# Refining a nanobody against a PIN family protein

A lone tryptophan, carried on a helix, stood among the leucines, phenylalanines and charged residues of the site considered here. The target was a putative toxin-antitoxin system toxin component of the PIN family, from Chloroflexota, possibly one domain of it. All structures and outcomes were computed from modelled complexes, and none was measured.

Target sequence: MTRAVLDTNVWIGAILRFGAAHQLYLRAEAGDYTAVASHPILHEIVRTLRAYFNLPDESTYEWWLRLVGLCDVIQVTSLLNVVERDPDDNKFIECALDGHCKYVVSQDGDLLELGSYAGIQIIKLGRFLRLLESAS

Starting nanobody: EVQLLESGGGLVQPGGSLRLSCAASGRTSDIVIMAWFRQAPGKERELVSEIYGDGSTDYADSVKGRFTISRDNSKNTLYLQMNSLKPEDTAVYYCNAISLYLLTRSEYWGQGTLVTVSS

Residues were numbered sequentially along each chain, without an antibody numbering scheme. Every substitution was made in the binder and judged against the working design, the best found up to that point.

## Step 1: p.Tyr52Thr/p.Leu103Ile/p.Glu107Tyr

Binder Tyr52, in CDR2, lay against target Tyr52 and Phe53. In CDR3, Leu103 rested on target Glu62, Trp63 and Arg66, and Glu107 on Phe18. The variant came out far behind in the prediction. Ile103 and Tyr107 kept those partners, but Thr52 reached only Phe53, and binder Gly53 lost its backbone hydrogen bond to target Tyr52. Losing the aromatic pairing may have loosened CDR2.

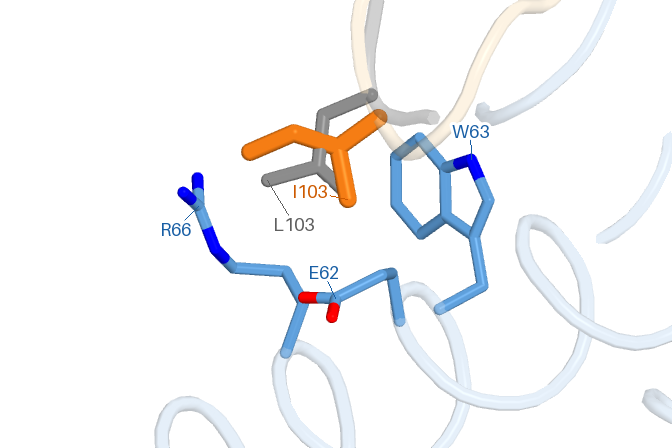
The p.Leu103Ile substitution beside target Glu62, Trp63 and Arg66, with the old side chain gray, the new one orange and target residues blue. Each close-up shows one of several predicted models, with close polar atoms joined by dashes; some don't hold up in repeat predictions, and the text doesn't count them.

## Step 2: p.Glu50Pro/p.Tyr52Phe/p.Leu103Ile

Binder Glu50, in CDR2, formed a salt bridge with target Arg17, while Tyr52 and Leu103 held their aromatic and helical contacts. Predicted affinity was much lower, and no reliable binding mode emerged. Proline cannot pair with arginine and constrains the backbone, making it a plausible but unproven cause.

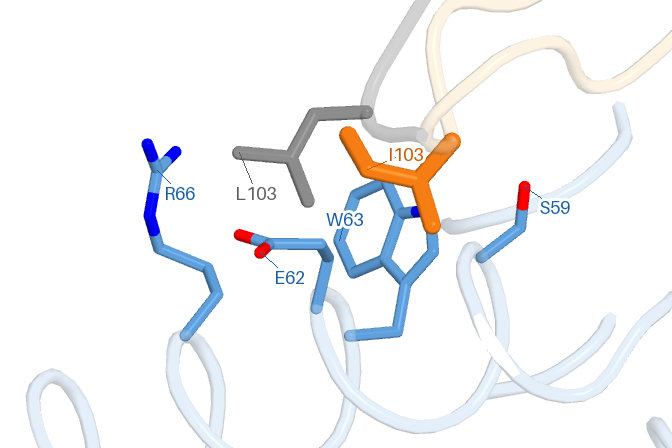
The p.Leu103Ile substitution, overlaid on the earlier pose, near target Ser59, Glu62, Trp63 and Arg66.

## Step 3: p.Leu100Arg

Binder Leu100, in CDR3, nestled against target Leu16, Leu55 and Trp63. With arginine there, the modelled interface deteriorated sharply and the docking became uncertain. This hydrophobic patch probably could not compensate for burying a charge.

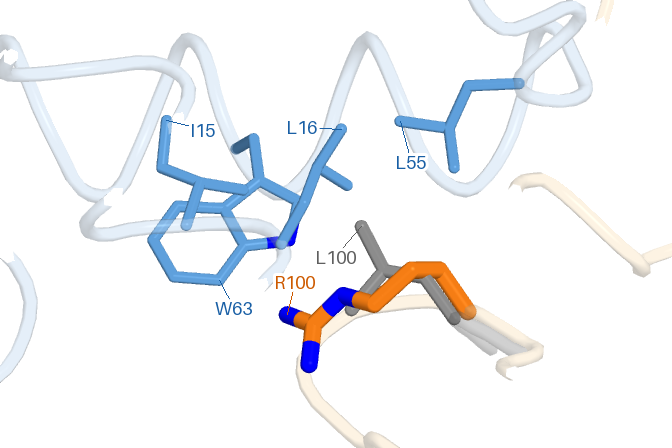
The p.Leu100Arg substitution among target Ile15, Leu16, Leu55 and Trp63.

## Step 4: p.Ser29Trp/p.Ile98Tyr/p.Leu103Val

Binder Ser29 (CDR1) grazed target Pro56, Ile98 (CDR3) grazed Leu16 and Arg17, and Leu103 lay on the Trp63 helix. The variant ranked far lower. Trp29 found no stable partner, Tyr98 leaned on Arg17, and Val103 kept the helix contacts. Binder Val32 left target Phe53 and Gly53 lost its bond to target Tyr52, suggesting that the added bulk shifted the loops.

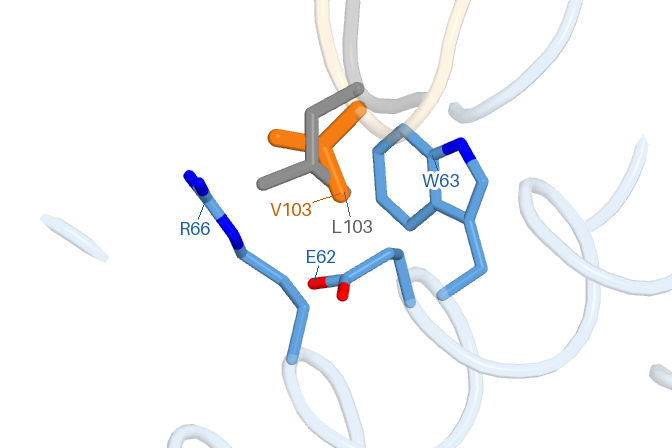
The p.Leu103Val substitution beside target Glu62, Trp63 and Arg66.

## Step 5: p.Ile98Val/p.Leu103Phe/p.Ser106Thr

Binder Ile98 and Ser106 only skirted the target's Leu16 to Phe18 stretch, whereas Leu103 sat firmly on the helix. The design was predicted to bind far more weakly and could not be placed reliably. Phenylalanine may have crowded target Trp63, though its effect was not isolated.

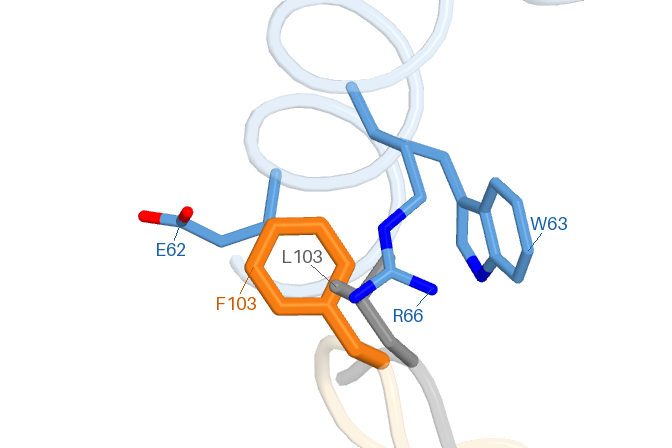
The p.Leu103Phe substitution beside target Glu62, Trp63 and Arg66.

## Step 6: p.Glu107Leu

Binder Glu107 held a carboxylate side chain against target Phe18. The leucine variant ranked higher and became the working design. Leu107 kept that contact, binder Ile98 joined it on Phe18, and Arg105 gained contact with target Ile15, although Ile33 left Leu16. An uncharged neighbour probably suited the phenyl ring better.

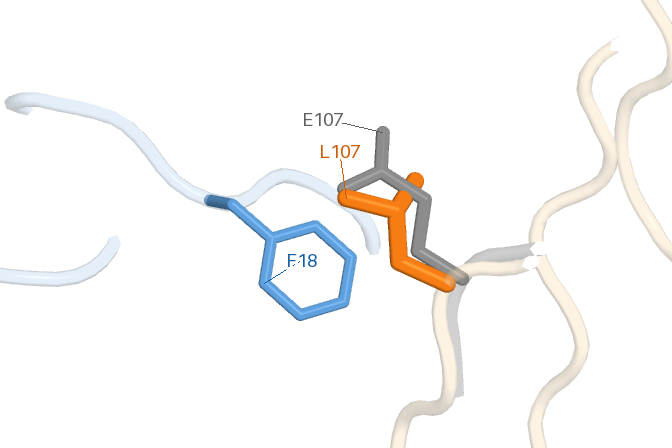
The p.Glu107Leu substitution beside target Phe18.

## Step 7: p.Glu50Asp/p.Asp54Phe/p.Ser56Met

In CDR2, Glu50 paired with target Arg17, while Asp54 (through its backbone) and Ser56 hydrogen-bonded to target Tyr52. The variant fell far behind in the prediction, with no dependable orientation. The shorter aspartate may have missed the arginine, and methionine could not replace the serine hydroxyl.

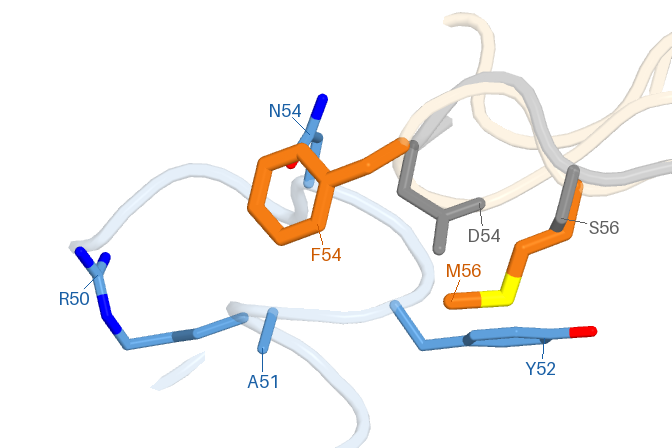
The p.Asp54Phe/p.Ser56Met substitutions, overlaid on the earlier pose, near target Arg50, Ala51, Tyr52 and Asn54.

## Step 8: p.Tyr52Val/p.Leu102Asp/p.Arg105Tyr

Binder Tyr52 met the target's aromatic pair, and Leu102 lay along target Glu58 and Glu62. Arg105 contacted target Ile15, Leu16 and Phe18, and hydrogen-bonded to His22 and the Arg17 backbone. Predicted affinity dropped steeply, leaving the complex poorly defined. Aspartate between glutamates would invite repulsion, and tyrosine was unlikely to reproduce arginine's bonds.

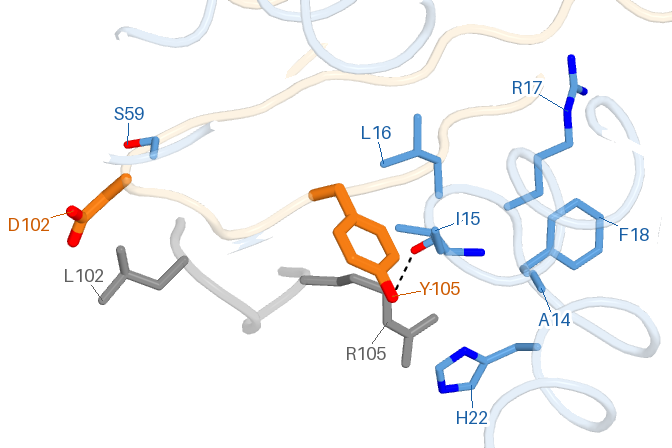
The p.Arg105Tyr/p.Leu102Asp substitutions near target Ala14, Ile15, Leu16, Arg17, Phe18, His22 and Ser59.

## Step 9: p.Val32Ile/p.Leu100Val/p.Leu102Thr

Binder Val32 touched target Phe53, Leu100 occupied the hydrophobic patch, and Leu102 made backbone hydrogen bonds to target Ser59 and Trp63. The design ranked much lower, without a trustworthy arrangement. Threonine may have covered the helix less well than leucine, but the three effects could not be separated.

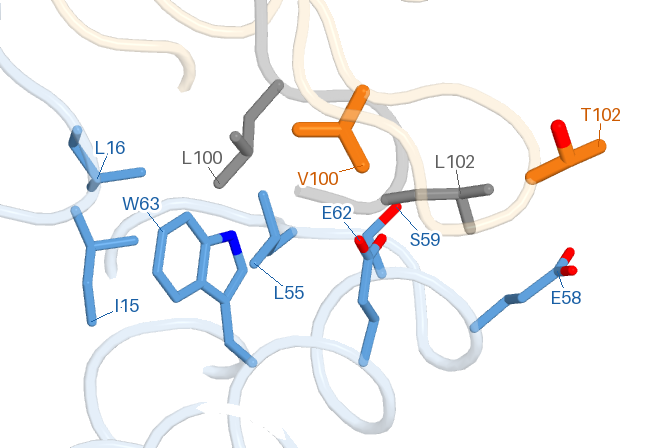
The p.Leu100Val/p.Leu102Thr substitutions near target Ile15, Leu16, Leu55, Glu58, Ser59, Glu62 and Trp63.

## Step 10: p.Tyr101Lys

Binder Tyr101, in CDR3, only brushed target Glu58 and Ser59. The lysine variant was predicted to bind much more weakly. Lys101 grazed Ser59 and formed no salt bridge with Glu58; binder Ile33 regained Leu16, while Arg105 lost Ile15. These small shifts did not explain so large a loss.

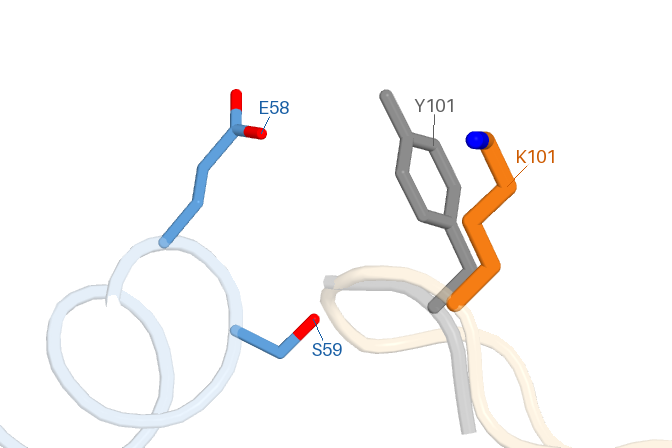
The p.Tyr101Lys substitution near target Glu58 and Ser59.

## Step 11: p.Tyr52Glu/p.Leu103Gly/p.Ser106Asp

Binder Tyr52 and Leu103 both leaned on target aromatic rings, and Ser106 lay at the edge of Phe18. The modelled interface deteriorated severely, and no clear binding mode remained. Removing two large side chains while adding acids near nonpolar surfaces was the likely cause.

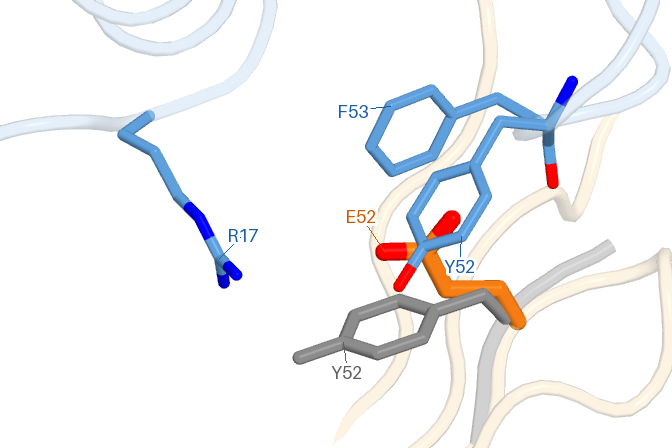
The p.Tyr52Glu substitution, overlaid on the earlier pose, near target Arg17, Tyr52 and Phe53.

## Step 12: p.Leu100Asn

Binder Leu100 still faced target Leu16, Leu55 and Trp63. Asparagine came out far behind in the prediction, with the nanobody's placement unresolved. Because it is neutral and close to leucine in size, polarity itself appeared to be the problem, as it may have been for arginine.

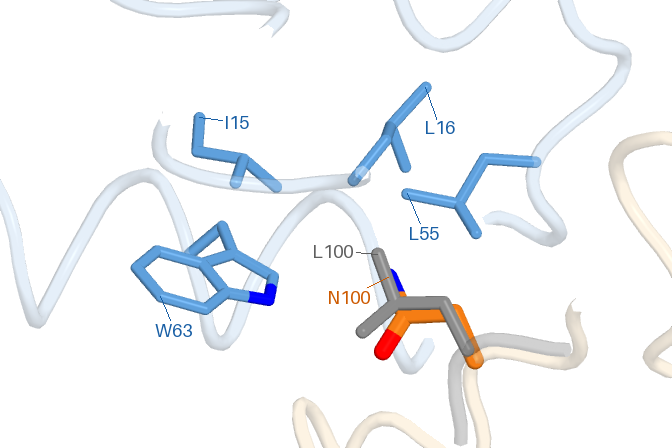
The p.Leu100Asn substitution, overlaid on the earlier pose, among target Ile15, Leu16, Leu55 and Trp63.

## Step 13: p.Tyr52Arg/p.Gly53His/p.Tyr101Ser

Binder Tyr52 covered target Tyr52 and Phe53, Gly53 made a backbone hydrogen bond to target Asn54, and Tyr101 skimmed Glu58 and Ser59. The variant ranked far lower and gave no credible docking. Arg52 may have repelled target Arg17, and histidine may not have fitted in glycine's place.

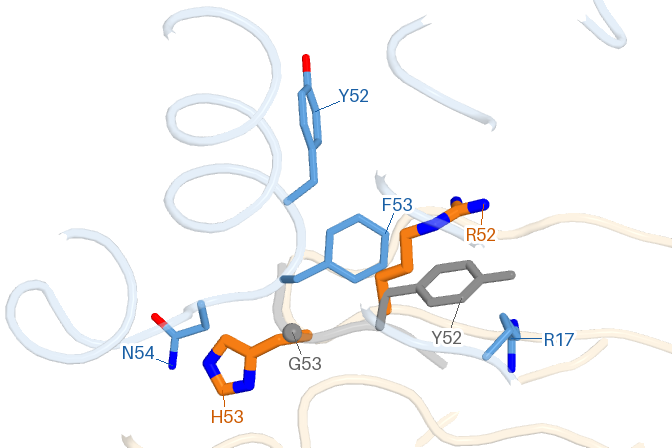
The p.Gly53His/p.Tyr52Arg substitutions near target Arg17, Tyr52, Phe53 and Asn54.

## Step 14: p.Asp30Gly/p.Gly53Ser/p.Leu103Ala

Binder Asp30, in CDR1, lightly touched target Pro56, Gly53 bonded to target Asn54, and Leu103 spanned Glu62, Trp63 and Arg66. Predicted affinity was far lower, and the geometry was uncertain. Alanine probably left the helix underfilled, although either glycine change could have disturbed a loop.

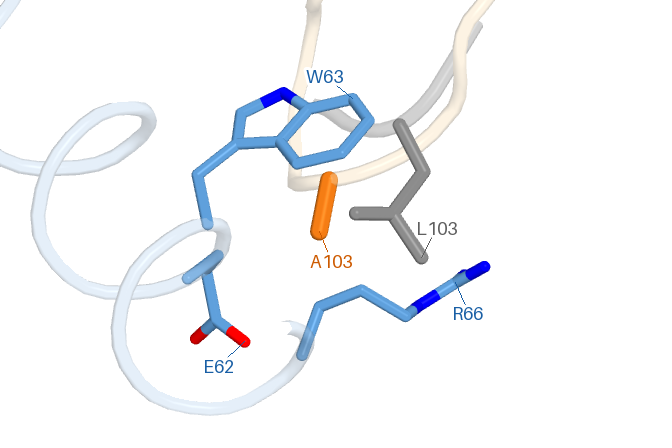
The p.Leu103Ala substitution beside target Glu62, Trp63 and Arg66.

## Step 15: p.Asp58Asn/p.Leu100Val/p.Leu107Gln

Binder Asp58, in CDR2, had no lasting target contact, Leu100 filled the hydrophobic patch, and Leu107 lay on target Phe18. The modelled interface improved, and all three substitutions entered the working design. Asn58 made no stable contact either, and Gln107 stayed on Phe18. Val100 kept Leu16 and Leu55 but no longer reached Trp63, while binder Val32 gained Leu55. No single change could be credited, but valine was evidently tolerated here, which pointed toward its companions in step 9.

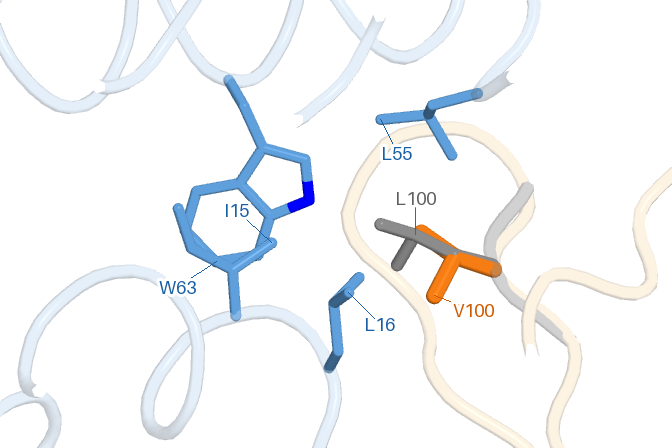
The p.Leu100Val substitution among target Ile15, Leu16, Leu55 and Trp63.

## Step 16: p.Asp54Asn/p.Ile98Val/p.Thr104Ile

Binder Asp54 lay against target Tyr52 and shared a backbone hydrogen bond with it, Ile98 touched Phe18, and Thr104 (CDR3) had no regular partner. This variant was predicted to bind more tightly and became the working design. Asn54 and Val98 kept the old contacts, and Ile104 added none. Binder Arg105 gained a hydrogen bond to the Ile15 backbone and contact with Trp63 but left Leu16, and Ile33 left Arg17. The benefit may have come indirectly, through resettling of CDR3.

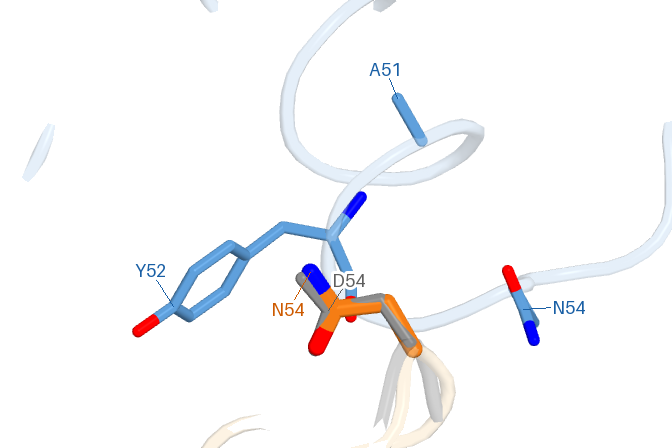
The p.Asp54Asn substitution near target Ala51, Tyr52 and Asn54.

## Step 17: p.Gln107Glu

Binder Gln107 rested on target Phe18. Restoring the original glutamate put the design far behind in the prediction. The contact persisted and the two side chains are nearly identical in shape, so negative charge was the likely liability, consistent with step 6.

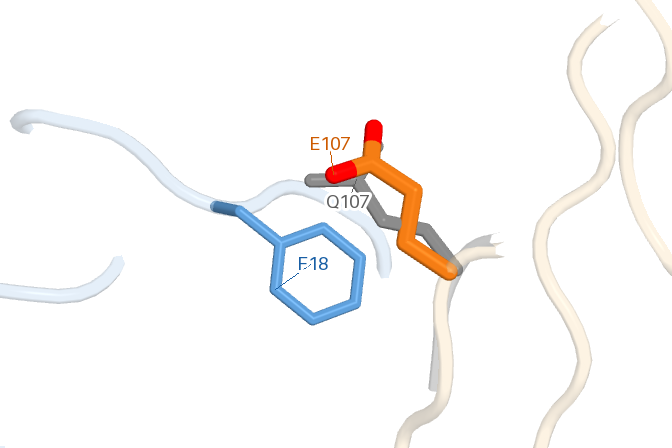
The p.Gln107Glu substitution beside target Phe18.

## The resulting design

The best design came from step 16 and carried p.Asp54Asn/p.Asp58Asn/p.Ile98Val/p.Leu100Val/p.Thr104Ile/p.Glu107Gln. It ranked far higher than the starting nanobody, and its interface was modelled with confidence.

Final sequence: EVQLLESGGGLVQPGGSLRLSCAASGRTSDIVIMAWFRQAPGKERELVSEIYGNGSTNYADSVKGRFTISRDNSKNTLYLQMNSLKPEDTAVYYCNAVSVYLLIRSQYWGQGTLVTVSS

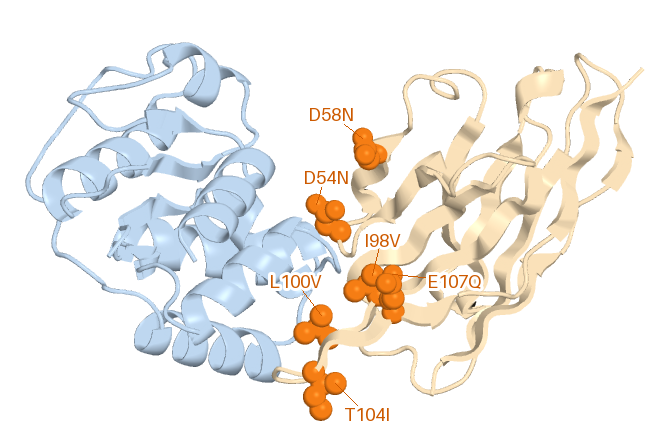
The whole final complex, with the target pale blue, the binder pale orange and side chains that differ from the start as orange spheres.

## What the predictions favored

The clearest preferences came from single substitutions. Binder position 100, facing target Leu55, favored an aliphatic side chain: leucine or valine served, whereas arginine and asparagine did not. Position 107, on target Phe18, favored neutral leucine or glutamine over glutamate. Position 101 favored tyrosine over lysine despite its slight contact.

Other anchors were changed only in combination, so their requirements were less certain. In CDR2, the predictions favored retaining Glu50 opposite target Arg17, Tyr52 against the aromatic pair, and Gly53 beside target Asn54. In CDR3, they favored Leu102 and Leu103 along the Trp63 helix, and Arg105 bonding to target His22 and the backbone of Ile15 and Arg17. The changes to avoid were polar groups in the hydrophobic patch, an acid against Phe18, and, more tentatively, any reshaping of these anchors.